# Binder substitutions against a putative Clostridium metallo-hydrolase

The target is a putative metallo-hydrolase from Clostridium sp., and the sequence used here may be one domain of the protein.

Target sequence: MKFIEQRKMAFGKMKRADHFLKEGDEFIFSGKKVEIIETPGHSRGSLSYYVDGLLFSGDVLFQNSVGRTDLPGGNMEELLYSIKEKLMKLPGETRVFPGHGPETTLAMEKAFNGYLR

The starting design is a 92-residue minibinder with four helices.

Starting sequence: SLEEEIEEELEEIKERFEELKDIPIDIVLDLVMEDIMEIMAKYPDVKLSKKLAFKVLEIAAKIYNLPEEVYERQKKQIEVLFEVFEEGEEEQ

Modelled complex:
């Protein structure tokens, strides 16, 4: 079975896409650790990536908002758990780069994001 | 060879996007980032991985006709990501 057929099958069933990256996975790139964080709630397979004080949060956490949970596999309780119990454990000065919209920080969102109360 | 391996990798990525092209744009962008992370894990050379990362975005952008605003924003995030590893020693 080709990688493409395996990926297509996995996406069709779970929408988490690739089986190459999982929670707890990490690798070293140019001497820095890149951490993979499973952050479900927007979609079942949503991942966030943390490296050297930067967090690429995709569609999980936005400035003054959070990801939509009305797609298949969406779950607001799960999304808020991902943010509050996983992402907010990172340093507050972490710069957040959402999939859409402006950059923010974890400290700003902890203090001012109405969804995280 | 390395060039042959890279060419095969990019062709596989293109085929995956062609097979999945009826998916929401936000999922497309998630998959672009996943492919970029796998490239970084496989190819430790910063310049090569950065070049391949932009090629992945270009492939997805063409197949899904990404709006220019979306393409440019994702391109900027890739630049920010790779700036972490380019600590002033990158010269042309």
């Amino acid at each position: 079975m080709k990688f493409i057929e395996q990926r297509k099958m996995a996406f069709g069933k779970m929408k988490r896409a690739d089986h190459f990256l999982k929670e707890g996975d990490e690798f070293i790139f140019s001497g820095k650790k890149v951490e993979i964080i499973e952050t479900p709630g927007h979609s079942r397979g949503s991942l966030s990536y943390y490296v050297d004080g930067l967090l690429f949060s995709g569609d999980v956490l936005f400035q003054n908002s959070v990801g939509r949970t009305d797609l298949p596999g969406g779950n607001m309780e799960e999304l808020l758990y991902s943010i509050k119990e996983k992402l907010m454990k990172l340093p507050g000065e972490t710069r957040v780069f959402p999939g859409h919209g402006p950059e923010t920080t974890l400290a700003m969102e902890k203090a001012f994001n109405g969804y995280l109360r | 060879s390395l060039e042959e391996e890279i060419e095969e990798e990019l062709e596989e990525i293109k085929e995956r996007f062609e097979e999945l092209k009826d998916i929401p744009i936000d999922i497309v962008l998630d998959l672009v980032m996943e492919d970029i992370m796998e490239i970084m894990a496989k190819y430790p050379d910063v310049k090569l991985s950065k070049k391949l990362a932009f090629k992945v975005l270009e492939i997805a952008a063409k197949i899904y006709n990404l709006p220019e605003e979306v393409y440019e924003r994702q391109k900027k995030q890739i630049e920010v990501l790779f700036e972490v590893f380019e600590e002033g020693e990158e010269e042309q």

The site on the target centres on strands carrying F27, F29, V34, Y49, V51, L54, F56 and F97, a largely aromatic and aliphatic surface. Around it lie a helix with F3, I4 and R7, polar residues such as S30, K32 and D52, and loops containing G58, D59 and P98 through P102.

All structures and outcomes here reflect how a prediction model sees the interface, and none is a laboratory measurement. Each mutant is compared with the parent, the best design up to that point. Substituted positions always belong to the binder.

## E to M at position 12, S to Y at position 49

Binder E12, in helix 1, has no steady contact with the target, while S49, in helix 3, rests against target F29. Changing both is predicted to be severely damaging, and the parent is kept.

M12 remains out of contact and Y49 still meets F29, but the binder shifts, pulling its V46 off F29 and its M33 off target F56. A tyrosine may be too large for the space serine occupies, although the methionine could contribute too.

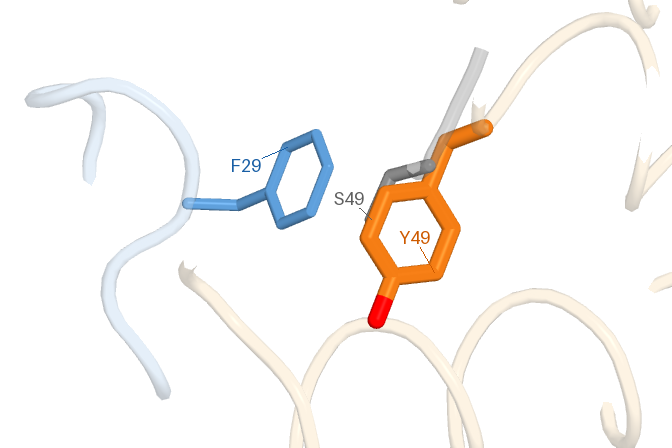
S to Y at position 49 beside target F29, with the old side chain gray, the new one orange and target residues blue. In every panel, a dashed line is a polar contact in that particular model; the text follows the consensus of the predictions, so the two can differ.

## M to F at position 37

M37, in binder helix 2, lies against target Y49. Phenylalanine here is predicted to be neutral, so it is not carried forward.

The ring keeps Y49 and also reaches target V34 and F56. This hydrophobic patch appears to have room for an aromatic side chain, yet broader contact alone brings no predicted gain.

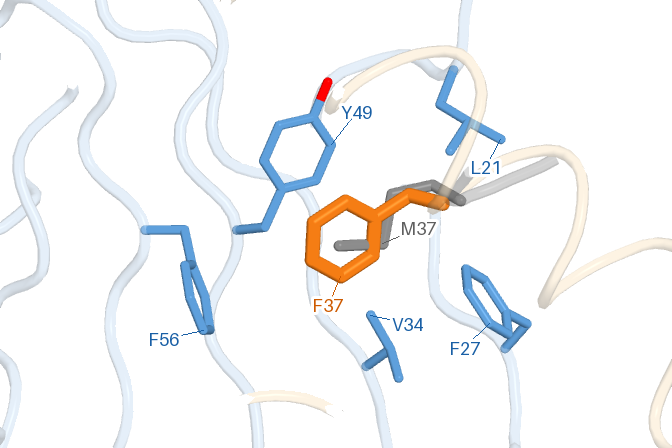
M to F at position 37, with target L21, F27, V34, Y49 and F56.

## D to S at position 45, F to L at position 85

The binder's loop residue D45 only grazes target F29. F85, in helix 4, nestles among target F29, S30, K32, V34 and V51. The mutant is predicted to be tolerated, and the parent stays.

S45 is just as peripheral. In a shifted pose, L85 keeps F29 and K32 and forms a backbone hydrogen bond to S30, but no longer reaches the valines. A smaller hydrophobic residue seems adequate here.

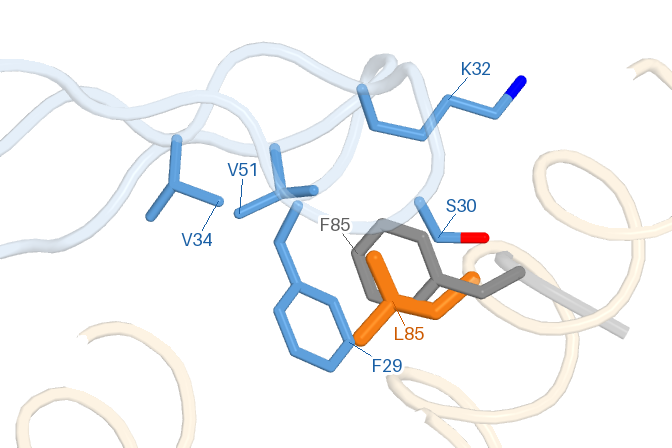
F to L at position 85, with target F29, S30, K32, V34 and V51.

## D to R at position 35, E to Y at position 38

In binder helix 2, D35 forms a salt bridge with target R7, and E38 lies on target F20 and L21. Predicted binding is essentially unchanged when both are replaced, and neither substitution is kept.

The pose moves, leaving R35 without a steady partner and Y38 against F20. The salt bridge looks dispensable in this setting, unless new packing, such as binder P24 on target F3, offsets its loss.

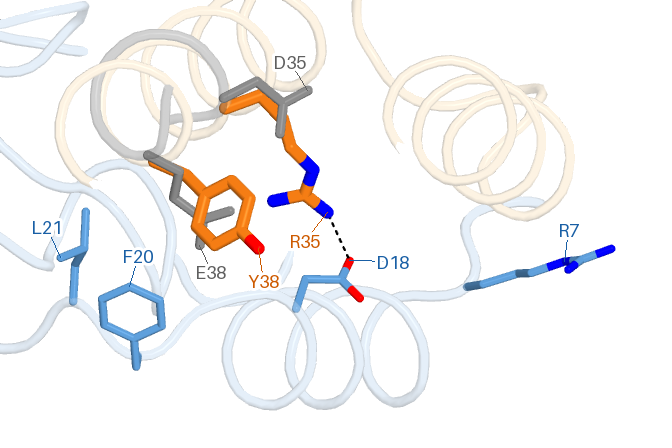
E to Y at position 38 and D to R at position 35, with target R7, D18, F20 and L21.

## L to V at position 20, L to M at position 81, F to L at position 82

L20, in binder helix 1, has no regular partner. In helix 4, L81 touches target F56 and F82 touches target F29. Together the substitutions are predicted to be deleterious and are dropped.

As the binder repositions, V20 meets target A10 and M81 keeps F56, but L82 falls away from F29 and binder M33 leaves F56. Thinner coverage of these rings may explain the result, though no single substitution can be blamed.

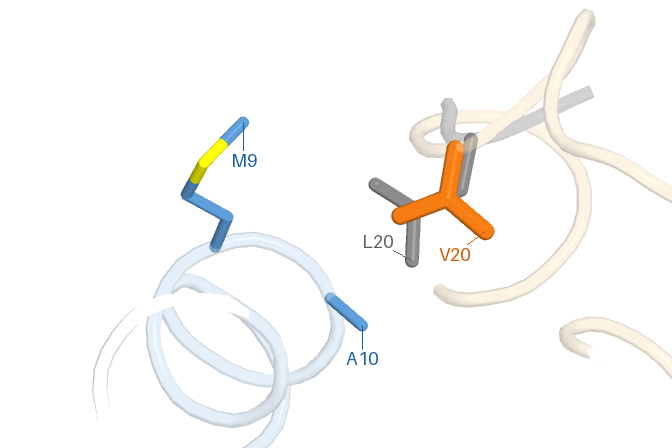
L to V at position 20 near target M9 and A10, with the old binder overlaid on the new pose.

## I to T at position 63, Q to M at position 77

Binder I63, in helix 3, makes no lasting contact. Q77, in helix 4, lies on target F97 and hydrogen-bonds to the backbone of target P98. This pair is predicted to be neutral, leaving the parent in place.

T63 also finds no partner. Methionine cannot reproduce the glutamine's hydrogen bond and turns to target F56. In the shifted pose, binder R73 bonds to the backbone of target P98 and G101, perhaps compensating.

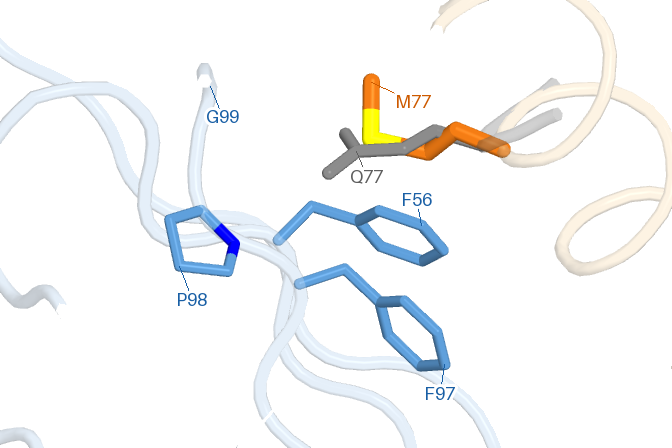
Q to M at position 77, with target F56, F97, P98 and G99.

## I to S at position 27, M to L at position 40

Both sites are in binder helix 2, where I27 brushes target S43 and M40 rests on target F27 and F29. Predicted binding is stronger, and this mutant becomes the parent.

L40 covers the same rings, while S27 lies loosely near target I4 and R7. The binder resettles so that its L81 reaches target V51 and its F85 backbone bonds to target S30. The gain may come from this new seating, since neither substituted residue adds much contact.

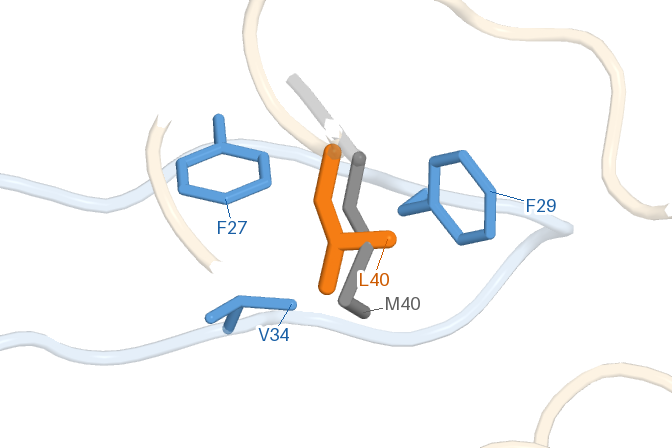
M to L at position 40, with target F27, F29 and V34.

## L to M at position 40, F to M at position 85

Binder L40 covers target F27 and F29, and F85 fills its pocket between target F29, S30, K32, V34 and V51. Methionine at both sites is predicted to be tolerated, without displacing the parent.

M40 keeps both rings, and M85 loses only V34. Flexible hydrophobic side chains seem to serve at either site. Since restoring M40 carries no evident cost, S27 may account for the preceding gain, but the change at 85 clouds that inference.

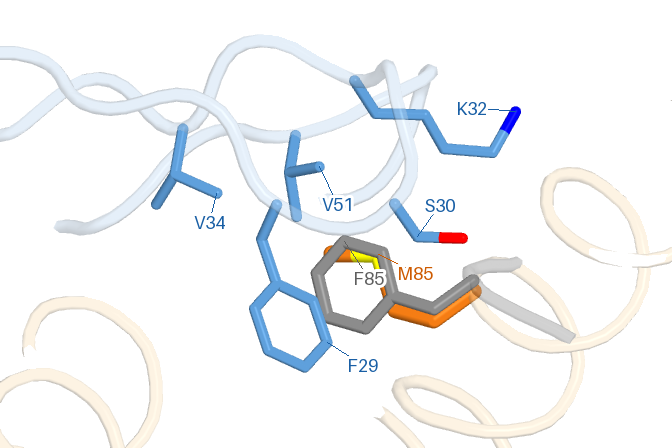
F to M at position 85, with target F29, S30, K32, V34 and V51.

## L to Y at position 31, E to K at position 34

In binder helix 2, L31 leans on target R7, and E34 skims target L47 and Y49. The substitutions are predicted to be neutral and are not retained.

After a shift in pose, Y31 has no steady contact and K34 is only lightly against target L21 and Y49. Both positions appear marginal enough to accept a ring or a charge reversal.

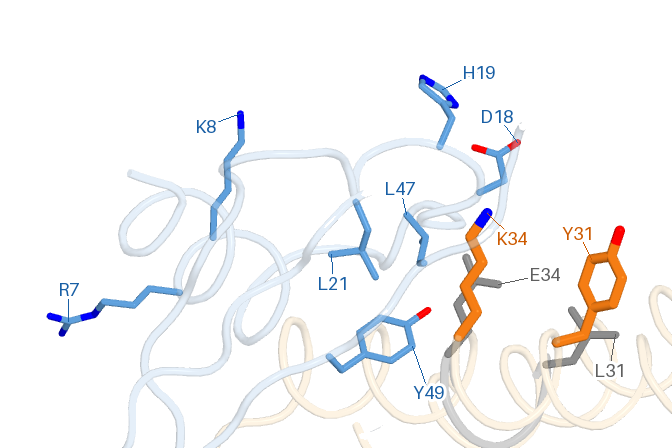
E to K at position 34 and L to Y at position 31, with target R7, K8, D18, H19, L21, L47 and Y49.

## L to G at position 29

L29, in binder helix 2, makes only glancing contact with target G99. Glycine is predicted to be advantageous and is carried into the new parent.

G29 itself hardly touches G99, but its neighbours change partners. Binder D26 leaves the like-charged target D59 for H100, and binder D30 settles against target G58 and D59. Removing the side chain probably lets the helix fit these loops more closely, enough to outweigh glycine's usual cost to helix stability.

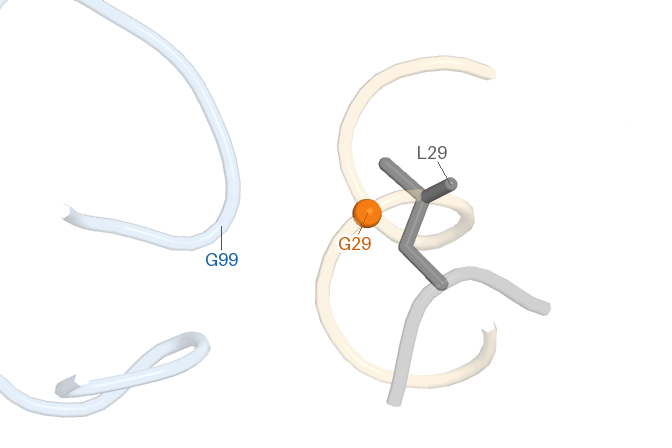
L to G at position 29, beside target G99.

## Q to M at position 77, F to Y at position 85

Binder Q77 holds target F97 and the P98 backbone, while F85 reaches into its pocket as far as target V34 and V51. Predicted binding is much weaker with the two substitutions, so the parent stands.

M77 lies on target F56 and F97 without the hydrogen bond. Y85 loses both valines and the S30 backbone bond, and the displaced binder gives up salt bridges from D35 and E38 to target R7. Because M77 was tolerated earlier, suspicion falls on the tyrosine hydroxyl, which would be costly to bury among valines. The earlier parent differed, so this remains an inference.

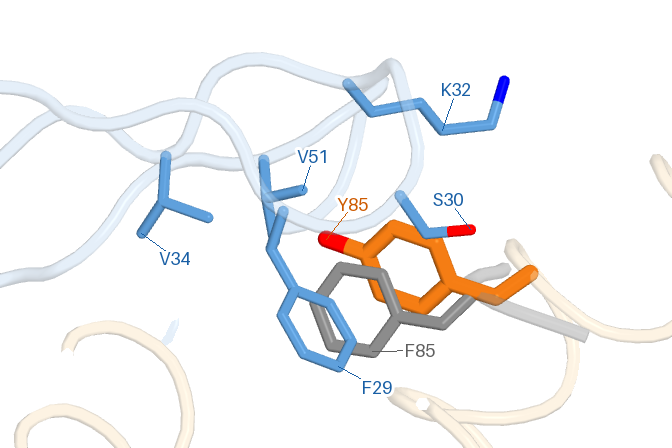
F to Y at position 85, with target F29, S30, K32, V34 and V51.

## M to L at position 37, R to I at position 73

Binder M37 now spans target Y49 and F56. R73, in helix 4, lies against target G101 and hydrogen-bonds to its backbone. The mutant is predicted to be damaging and is set aside.

L37 reaches only Y49, and I73 touches G101 but has no side-chain donor. The pose shifts and the salt bridges to target R7 go too. Either the shorter reach at 37 or the missing hydrogen bond could be responsible.

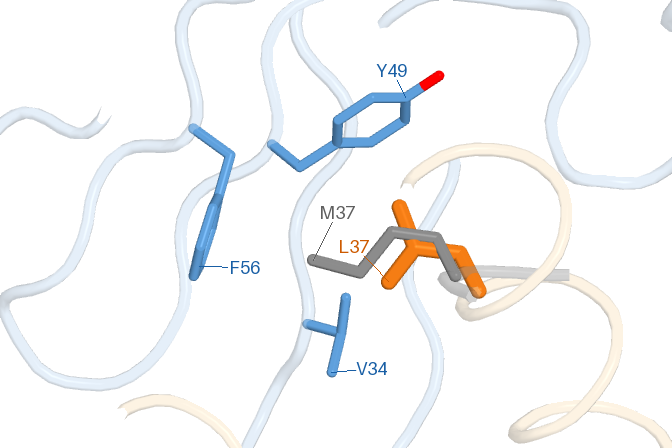
M to L at position 37, with target V34, Y49 and F56.

## G to R at position 29, D to Y at position 35

In binder helix 2, G29 sits just off target G99, while D35 pairs with target R7 and touches F11. The combination is predicted to be deleterious, and the parent is unchanged.

R29 gains a salt bridge to target D59 and a hydrogen bond to the G99 backbone, whereas Y35 loses its partners. Binder D26 and D30 come away from target H100 and G58, respectively. The arginine's bulk may undo the close loop fit despite its attractive contacts, though the loss of D35 may also count.

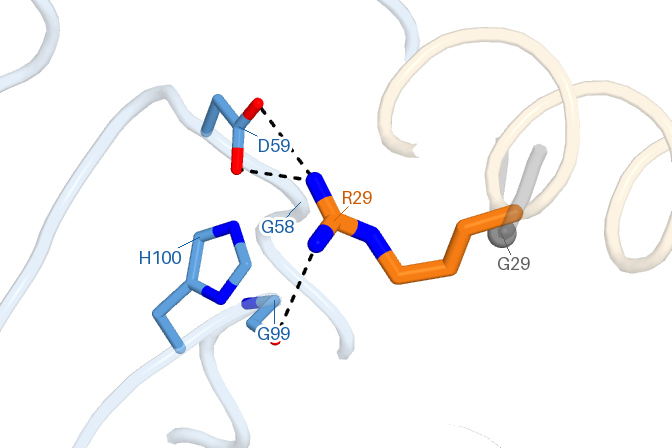
G to R at position 29, with target G58, D59, G99 and H100 and the old binder overlaid on the new pose.

## M to F at position 37, E to K at position 38, A to L at position 41

Along binder helix 2, M37 touches target Y49 and F56, E38 touches target F3 and forms a salt bridge with R7, and A41 meets target F27. These substitutions are predicted to be beneficial, and all three enter the parent.

F37 adds target V34, L41 presents a larger side chain to F27, and K38 lies along R7 with no salt bridge. Binder E89 and Q92 also gain hydrogen bonds to target S30. Fuller hydrophobic packing is a plausible cause, but F37 alone was neutral on the starting design, so the credit belongs to the combination.

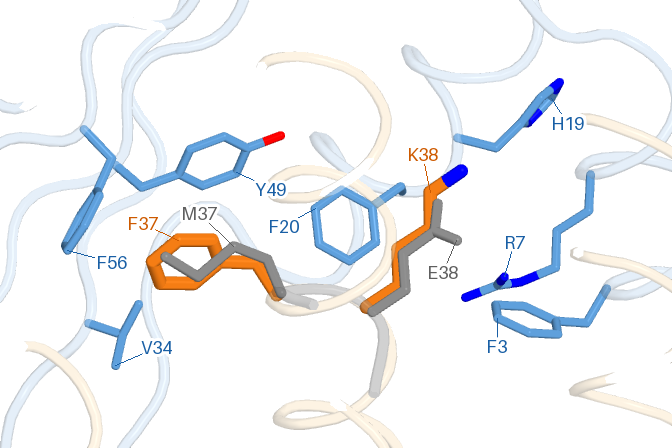
M to F at position 37 and E to K at position 38, with target F3, R7, H19, F20, V34, Y49 and F56.

## M to L at position 33, K to Y at position 38, Y to G at position 43

In binder helix 2, M33 touches target F56 and K38 touches target R7. Loop residue Y43 grazes target F29. Predicted binding is weaker, and the mutant is discarded.

L33 reaches target Y49 as well as F56, Y38 skims target R16 and F20, and G43 makes no steady contact. The binder moves, losing its grip on target H100 and G58 and its S49 contact with F29. That displacement may be the cost, but its source is unclear.

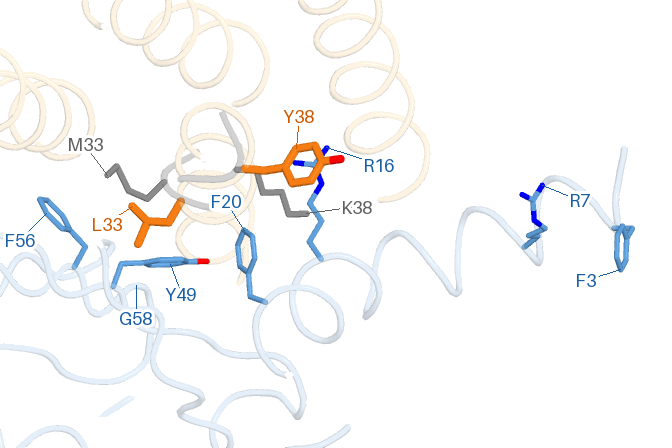
K to Y at position 38 and M to L at position 33, with target F3, R7, R16, F20, Y49, F56 and G58.

## D to S at position 26, G to T at position 29, F to M at position 85

Binder D26, in helix 2, lies on target H100 and forms a backbone hydrogen bond with it. G29 is close to target G99, and F85 occupies the pocket beside target F29. The set is predicted to be damaging and goes no further.

S26 trades H100 for a hydrogen bond to target D59, T29 bonds to the G99 backbone, and M85 again misses target V34. With the pose shifted, binder D30 leaves D59. As M85 was tolerated before, disturbance at the loops is the likelier cause.

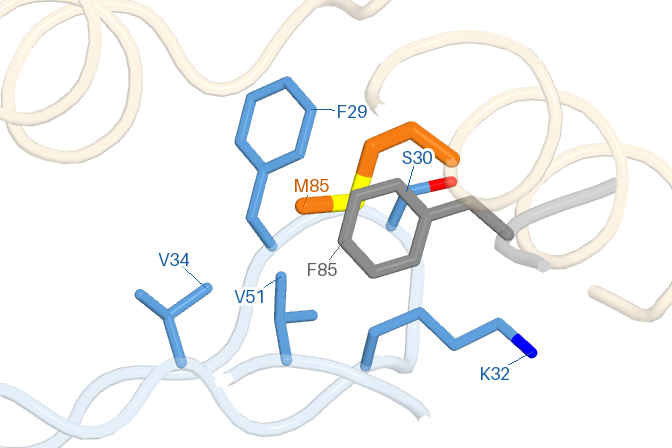
F to M at position 85, with target F29, S30, K32, V34 and V51.

## K to A at position 38

Binder K38 runs alongside target R7. Shortening it to alanine is predicted to be neutral, and the parent keeps its lysine.

A38 has no steady contact, and a shift brings binder L20 onto target F3. The lysine itself therefore seems to contribute little to the earlier gain.

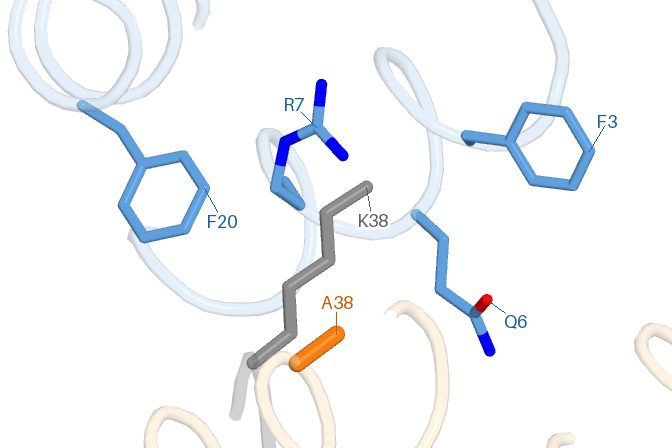
K to A at position 38, with target F3, Q6, R7 and F20.

## L to H at position 20, L to V at position 41

Binder L20 has no consistent target contact, and L41 rests on target F27. The pair is predicted to be tolerated, and the parent is retained.

H20 likewise stays out of contact, while V41 keeps F27. A smaller branched hydrophobic residue appears sufficient for this ring.

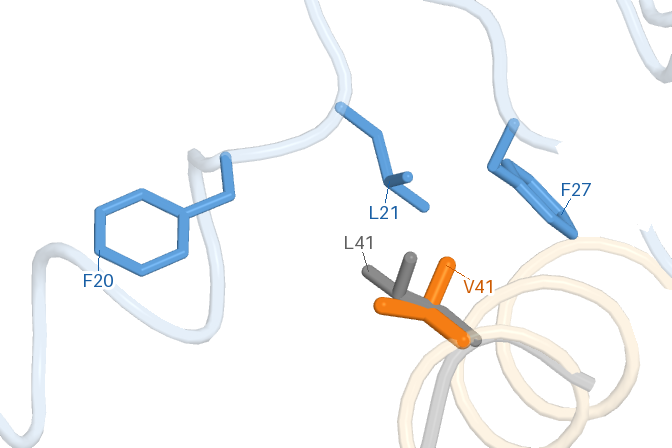
L to V at position 41, with target F20, L21 and F27.

## The resulting design

The best design carries S27, G29, F37, K38, L40 and L41, all in binder helix 2. Its predicted binding is much stronger than that of the starting design, and its interface is modelled with confidence.

Final sequence: SLEEEIEEELEEIKERFEELKDIPIDSVGDLVMEDIFKILLKYPDVKLSKKLAFKVLEIAAKIYNLPEEVYERQKKQIEVLFEVFEEGEEEQ

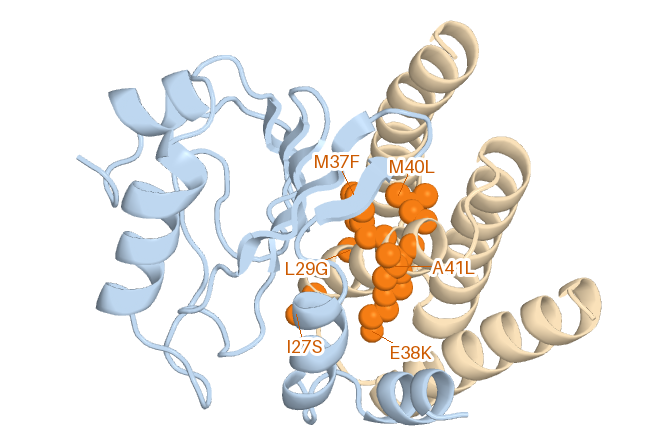
The final complex, with the target pale blue, the binder pale orange and side chains that differ from the start as orange spheres.

## What this target wants from a binder

The predictions favor hydrophobic coverage of the target's strands by binder helices 2 and 4. Binder M33, F37 and L81 cover target F56, with F37 also reaching V34 and Y49. Leucine or methionine at 40 and leucine or valine at 41 suit target F27, while binder V80 and V84 cover target L54. Position 85 fits the pocket beside target F29 as phenylalanine, with leucine and methionine tolerated in some backgrounds.

At the target's loops, the predictions favor glycine at binder position 29, which appears to let D26 and D30 approach H100 and G58. Binder R73 and Q77 supply hydrogen bonds to the backbone of target G101 and P98, although Q77 can be replaced in at least one setting. Positions 31, 34 and 38 look permissive, and the salt bridges to target R7 appear negotiable.

The main things to avoid are tyrosine at 49 or 85, larger residues at 29, and combinations that thin the packing on target F29 and F56 or remove the R73 hydrogen bond. Most of these warnings come from mutants with several substitutions, so the individual causes remain uncertain. Across the series, the predictions favor a close overall fit more than added polar contacts.